# Editing a minibinder against a Chloroflexota carbon monoxide dehydrogenase

The starting design is a 93-residue minibinder that lays a strand and three helices against carbon monoxide dehydrogenase from Chloroflexota (possibly just one domain of it). Every structure and binding effect here is a computational prediction, not a measurement.

Target: MKIEGEYTFDGPREDLWELVRDPEVLATCLPGTQSVQKMSDNEYAGEIKVRIGPISGTFSGQLFVTNEVPPVSCTLTVEGKGKVGFLKGIGNIDMIDQGGSKTLMKYTGEVQIGGKVASVGQRLFDTVSKGMTKQGLDKLNEILQARRTKN

Starting binder: ELNLDVEVFFEPAENGYIELTIKAIDEDGEEYYFSFEFQESWLDNFDDGNYREGFLILVGYALFIFIAVSDEDSEELYILLQLYEYVDDLLNQ

Predicted starting complex, target first:
């Protein structure tokens, strides 16, 4: 699946750049993630726990950030896995200053799903992914604005 | 088109989380339960009259995770694959 789009944030590019490197902020951008750990300068890890009948299951996620040109651009590599299903993605983020008080983020990327989840329709995965991206970016913008208003 | 009785309910959980539970009952009366906890702040995305779409997107997200962590060849996985297709039809009609 190819992903591309853009989003205009209501805050300075430098603030947004710092915000997306905060593990607590990252944890709020995806449903079910209770915490995100920063594993190294460029690696974050998290998980989602679920119940399936009497049994608990875990979906593990990793995020790698490379090719950084602060506060302008970077490359994201994402990996998520469970017992019988996984996803892998790579994408590029460009942040464009819009007069100092707004930031235009452009993003492009690809996501692959595999295992038993690949047997399900790609159409729903595409729809859910776009919806979750929008909702996550909306949440990030709310956090960005909240920090701006207080200052 | 779906041979399952399905209910979805939300219940308060700890630390500002909500538990989403999907209950499915097949033709033989067998009950299947799937649940996960998510941040209550995600309900803010259901505002502005888009409750159906926001709800179905969250359910589709949850189903993807449930499928990914299921045991291979389990009855639960079979139920989940049917639910996933049904939500796909509802969202992409």
């Amino acid at each position: 699946m190819k992903i591309e789009g853009e989003y205009t944030f209501d805050g300075p590019r430098e603030d947004l750049w710092e915000l997306v490197r905060d593990p607590e902020v990252l944890a709020t951008c995806l449903p079910g993630t209770q915490s995100v750990q920063k594993m190294s300068d460029n690696e974050y890890a998290g998980e989602i726990k679920v119940r399936i009948g009497p049994i608990s299951g875990t979906f593990s996620g990793q995020l790698f950030v490379t090719n950084e040109v602060p506060p302008v651009s970077c490359t994201l590599t994402v990996e998520g896995k469970g017992k019988v299903g996984f996803l892998k993605g790579i994408g590029n983020i460009d942040m464009i200053d819009q007069g100092g008080s707004k930031t235009l983020m452009k993003y492009t990327g690809e996501v692959q799903i595999g295992g038993k989840v690949a047997s399900v329709g790609q159409r729903l995965f595409d729809t859910v992914s776009k919806g979750m991206t929008k909702q996550g970016l909306d949440k990030l913008n709310e956090i960005l604005q909240a920090r701006r208003t207080k200052n | 088109e779906l041979n399952l009785d399905v209910e979805v309910f939300f219940e308060p959980a700890e630390n500002g989380y909500i538990e989403l539970t999907i209950k499915a009952i097949d033709e033989d009366g067998e009950e299947y339960y799937f649940s996960f906890e998510f941040q209550e702040s995600w309900l803010d995305n259901f505002d502005d009259g888009n409750y159906r779409e926001g709800f179905l997107i969250l359910v589709g997200y949850a189903l993807f995770i449930f499928i990914a962590v299921s045991d291979e060849d389990s009855e639960e996985l079979y139920i989940l694959l049917q639910l996933y297709e049904y939500v796909d039809d509802l969202l992409n009609q």

The binder's third strand pairs with the target backbone at R51 and G53. Its first helix sits by target P31 and Q135, its second covers a greasy surface including I48, F59 and M132, and its third reaches R123 and L124. Each mutant is built on the current lead and compared with it.

## Y17H/D71Q/E76F/N92Q

Binder Y17 hydrogen-bonds to target T33, D71 forms a salt bridge with K83, E76 touches I52 and N92 touches R123. The edits leave the predicted hold on the target much looser. No reliable pose emerges, so the contacts can't tell us why.

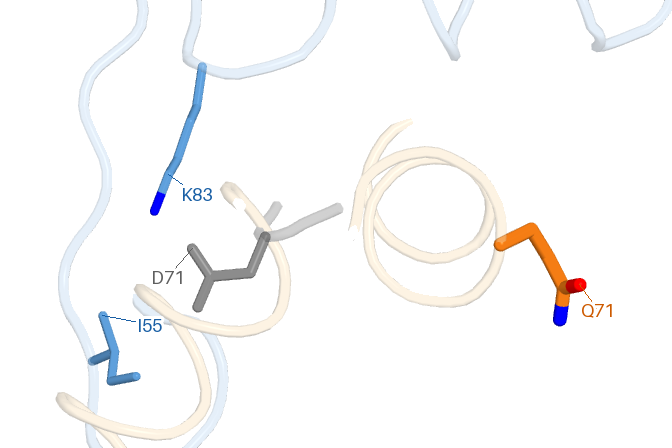
D71Q overlaid on the earlier pose near target I55 and K83, with the old side chain gray, the new one orange and target residues blue. These views use one predicted model apiece and draw its polar contacts as dashes; the text counts only contacts that most of the models share.

## E37Y/W42F/I57F

Binder E37 grazes target G32 and Q34, W42 nestles between P31, M132 and Q135, and I57 rests on G131 and M132. This one is worth a look because it doesn't move predicted binding. Y37 pairs with the K49 backbone, while both phenylalanines give up M132, so gains and losses may cancel.

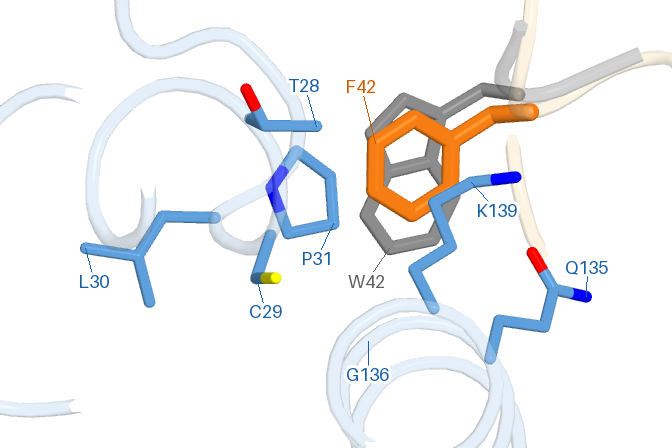
W42F near target P31, Q135 and K139.

## F34H/N45Q/I57K

Binder F34 leans on target I52, N45 on Q135, and I57 on G131 and M132. These edits are predicted to impair binding. H34 and Q45 keep their partners, but K57 only skims the helix, perhaps because a charged tip suits that nonpolar spot poorly.

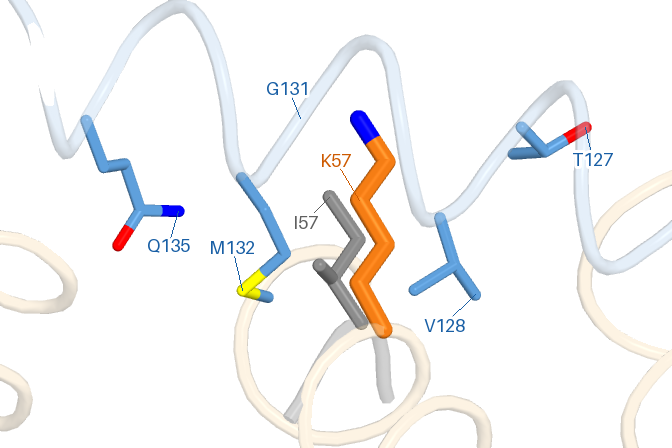
I57K near target V128, G131 and M132.

## W42F/F46M/D71E

Binder W42 sits by target P31 and M132, F46 has no steady partner, and D71 pairs with K83. The short version: better predicted binding, making this the current lead. F42 picks up T28, M46 stays clear of the target, and E71 lies along K83 while keeping the salt bridge. Glutamate's extra reach may help, but no edit is isolated, and W42F also appeared in a neutral mutant.

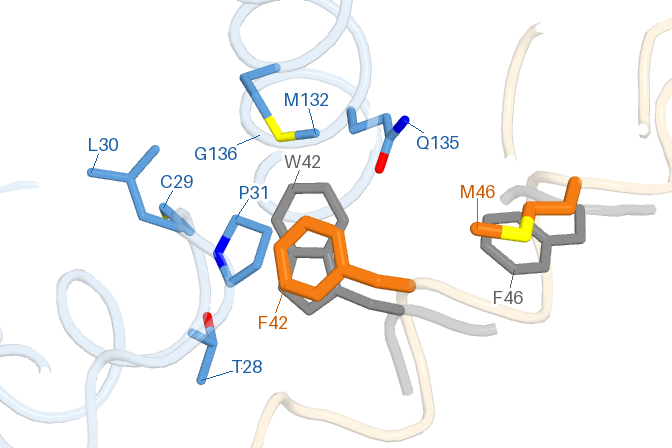
W42F/F46M with target T28, P31 and Q135.

## Y33N/E37L/F42Y/S70W

Binder Y33 pairs with the backbone of target G53, F42 covers T28 through P31, and E37 and S70 make glancing contacts. The modelled grip ends up much weaker. W70 reaches I52 and I55, but Y42 loses T28, C29 and L30, possibly because its hydroxyl fits that recess badly.

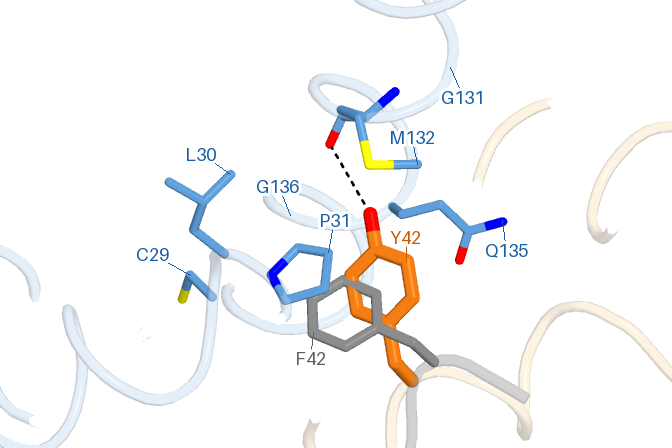
F42Y near target C29, L30 and M132.

## F34L/F38M/S41H/S70K

Binder F34 touches target I52, F38 touches P31, and S41 and S70 sit at the fringe. The notable result is a large drop in predicted binding. H41 bonds to the T28 backbone, but M38 lets go of P31, as do binder F36 and L58. Uncovering that proline is a plausible cost.

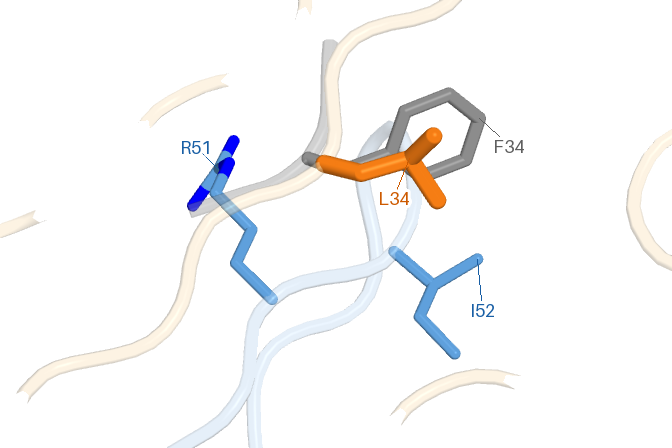
F34L beside target R51 and I52.

## Y17W/S35E/Y61F/Y84A

Binder Y17 hydrogen-bonds to target T33 and S35 to R51. Y61 bonds to the P31 backbone, and Y84 covers V120 and L124. This combination is predicted to improve binding, and it becomes the current lead.

W17 lies against G32 and Q34, E35 adds a salt bridge to R51, and F61 gains L30 and I48. A84 keeps only V120. My reading is that charge pairing and fuller hydrophobic contact outweigh the lost tyrosine hydrogen bonds, though the credit can't be divided.

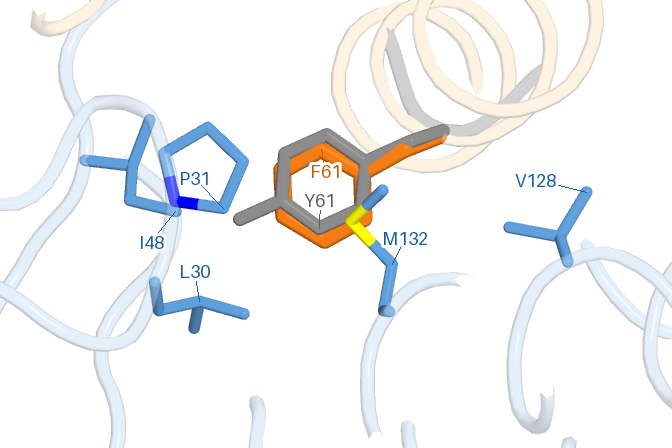
Y61F among target L30, P31, I48 and M132.

## Y33F/I65W/F66V

Binder Y33 pairs with target G53, I65 fits against I48, V50 and F59, and F66 touches V50. In short, much worse predicted binding. F33 keeps its pairing and V66 adds I52, but W65 loses V50, and binder A68 loses its backbone bond to G85. The bulky indole may be nudging the helix out of place.

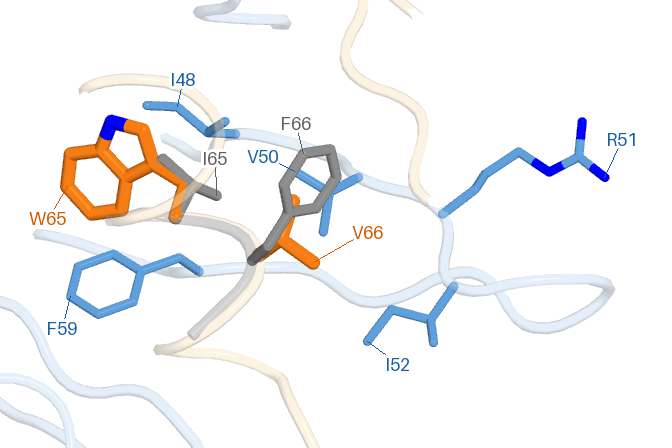
I65W/F66V near target I48, V50 and F59.

## E35K/F64A/F66I/E71L

Binder E35 and E71 pair with target R51 and K83, F64 fills the patch around F59, I113 and F125, and F66 touches V50. The predicted hold is far looser, with no trustworthy pose. Chemistry suggests why: both salt bridges become impossible, a lysine faces an arginine, and a large buried ring disappears.

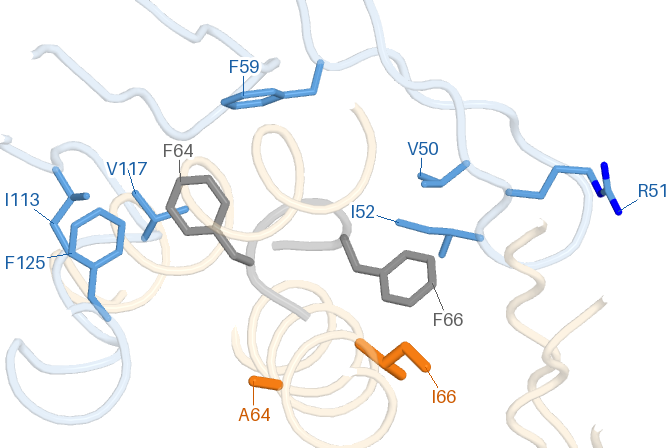
F64A/F66I overlaid on the earlier pose near target V50, F59 and F125.

## E35S/F42W/F61Y

These edits restore starting residues where binder E35 pairs with target R51, F42 covers C29 through P31, and F61 reaches L30 and I48. The reversal is instructive because it sharply impairs computed binding. S35 loses the salt bridge, and Y61 trades L30, I48 and V128 for its old hydrogen bond, apparently a poor exchange. W42 keeps the contacts F42 had.

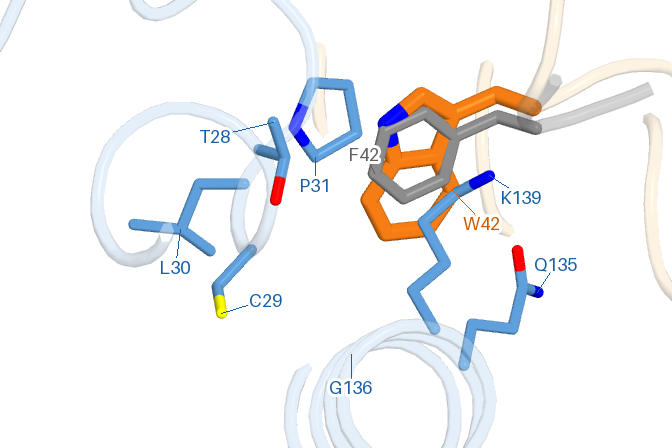
F42W near target C29, P31 and K139.

## F36M/L58V/F61Y/A84L

Binder F36, L58 and F61 surround target P31, while A84 touches V120. This mutant is expected to bind far worse. M36 merely brushes the target, V58 loses contact, Y61 again misses L30 and I48, and L84 shifts to L124. The hydrophobic cluster around P31 seems to come apart.

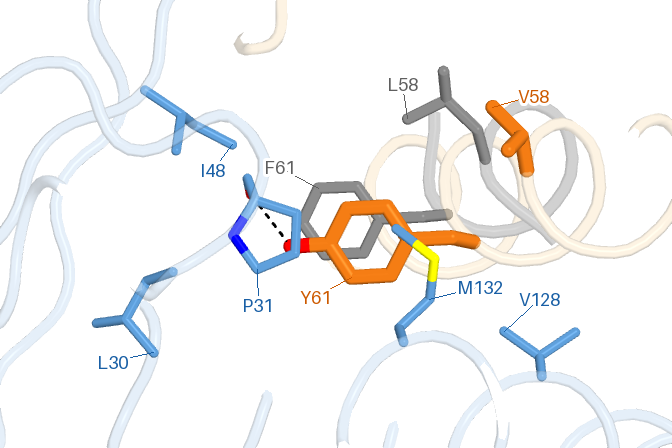
F61Y/L58V near target L30, P31 and I48.

## N3D/W17Y/F42W/I57N

Binder N3 has no steady partner, W17 lies on target G32 and Q34, F42 covers P31, and I57 touches G131. The upshot is much worse computed binding. Y17 swaps its side-chain packing for the T33 bond, and polar N57 moves to V128. W42 actually gains contacts, so the contacts give no simple explanation.

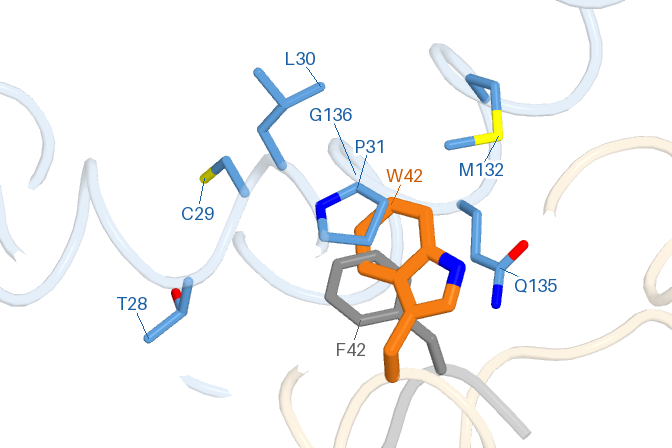
F42W near target P31, M132 and Q135.

## F42W/F61Y/A68M/S70A

Binder F42 and F61 flank target P31, A68 bonds to the K83 to G85 backbone, and S70 grazes I52. The modelled hold loosens greatly. M68 reaches F86 and I113 but loses the G85 bond, hinting at crowding. Y61 once more gives up L30 and I48, which could also account for the drop.

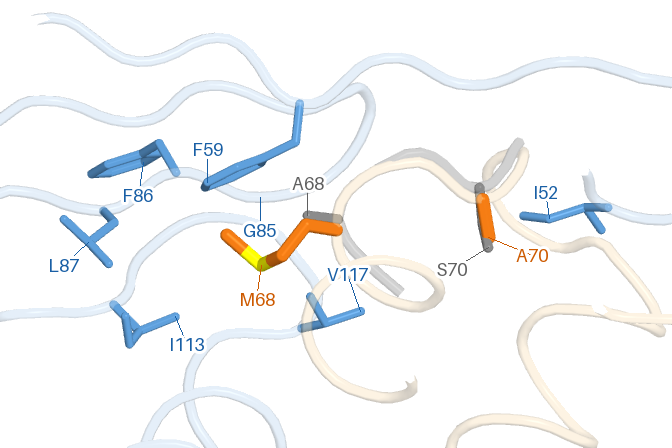
A68M/S70A near target F59, G85 and I113.

## F36Y/N45D/S70D

Binder F36 spans target P31, G32, I48 and V50, while N45 and S70 hardly engage. What stands out is weaker predicted binding despite new polar contacts. Y36 hydrogen-bonds to P31 instead of resting against it, D45 pairs with K139 but approaches E142, and D70 meets I52. Like-charge repulsion and polar groups on greasy surfaces may offset the gains.

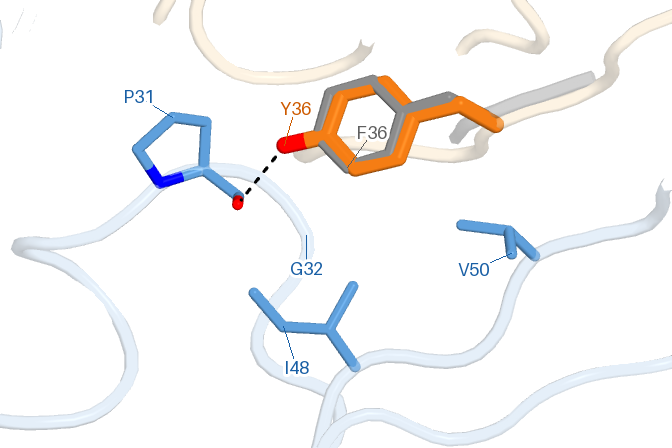
F36Y near target P31, I48 and V50.

## V69I/E71I/L81A

Binder V69 sits on target G57, T58 and F59, E71 pairs with K83, and L81 skims V120. These edits are expected to impair binding badly. I69 shifts toward V50 and I52, A81 touches V117, and I71 cannot form the salt bridge. Binder F36 also loses I48 and V50, suggesting the disturbance spreads.

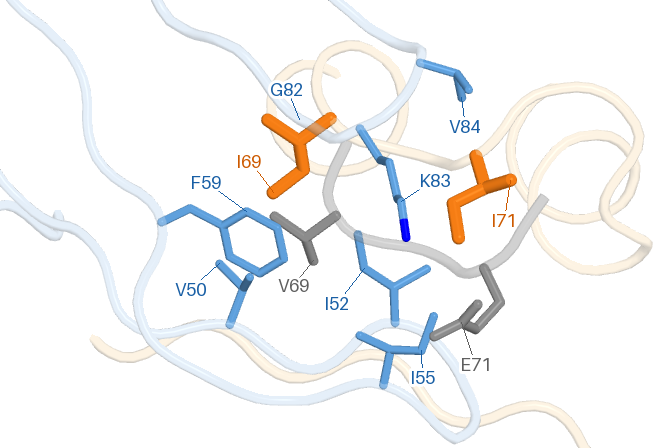
V69I/E71I near target I52, F59 and K83.

## G60Y/F64L/L91Q

Binder G60 is just within reach of target V128, F64 fills the F59 and F125 patch, and L91 touches T127. The short version: about the same predicted binding, so the current lead stays. L64 retreats to V120 and V128, while Y60 covers L124, T127 and V128, and Q91 hydrogen-bonds to T127. These additions may compensate for the lost ring.

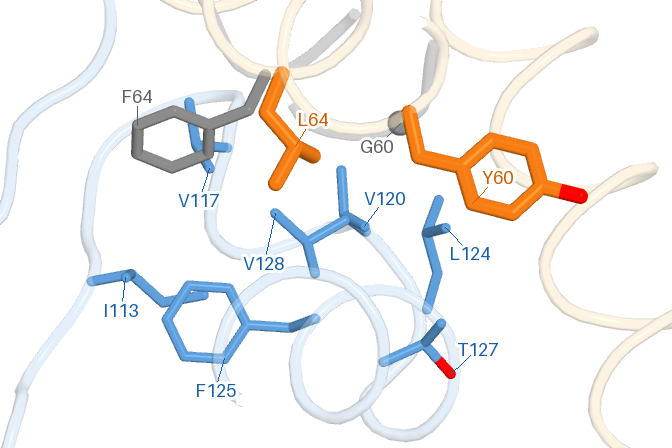
F64L/G60Y near target V120, F125 and V128.

## The final design

The best design carries W42F/F46M/D71E plus Y17W/S35E/Y61F/Y84A. It is predicted to bind far better than the start, with a confidently modelled interface.

Final binder: ELNLDVEVFFEPAENGWIELTIKAIDEDGEEYYFEFEFQESFLDNMDDGNYREGFLILVGFALFIFIAVSEEDSEELYILLQLAEYVDDLLNQ

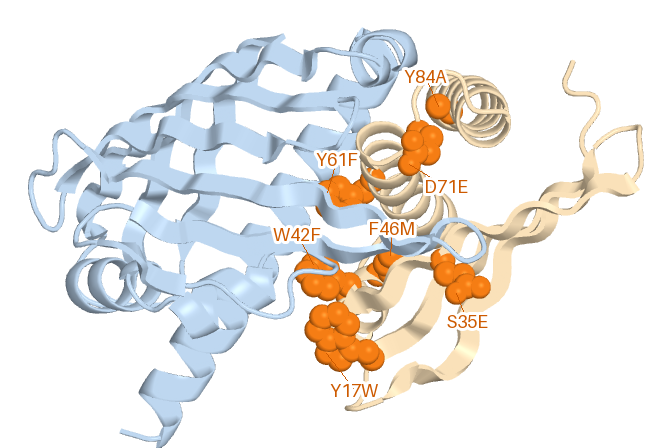
The final complex, with the target pale blue, the binder pale orange and the changed side chains as orange spheres.

## What this target wants

Since edits always came in groups, these preferences are inferences. The predictions favor a hydrophobic cluster around target P31, built from phenylalanines at binder 36, 38, 42 and 61 together with L58. Every mutant putting tyrosine at 36, 42 or 61, or restoring W42, fares worse.

Along the second helix, they favor nonpolar 57, a large hydrophobe at 64 unless nearby contacts compensate, and the compact I65, A68 and V69. At the edges, they favor glutamates at binder 35 and 71, facing target R51 and K83. The best design also has W17 over target Q34 and keeps the backbone pairing with R51, G53 and K83 to G85.

The predictions argue against removing those salt bridges, crowding positions 65 and 68, or trading hydrophobic contact near P31 for a hydrogen bond.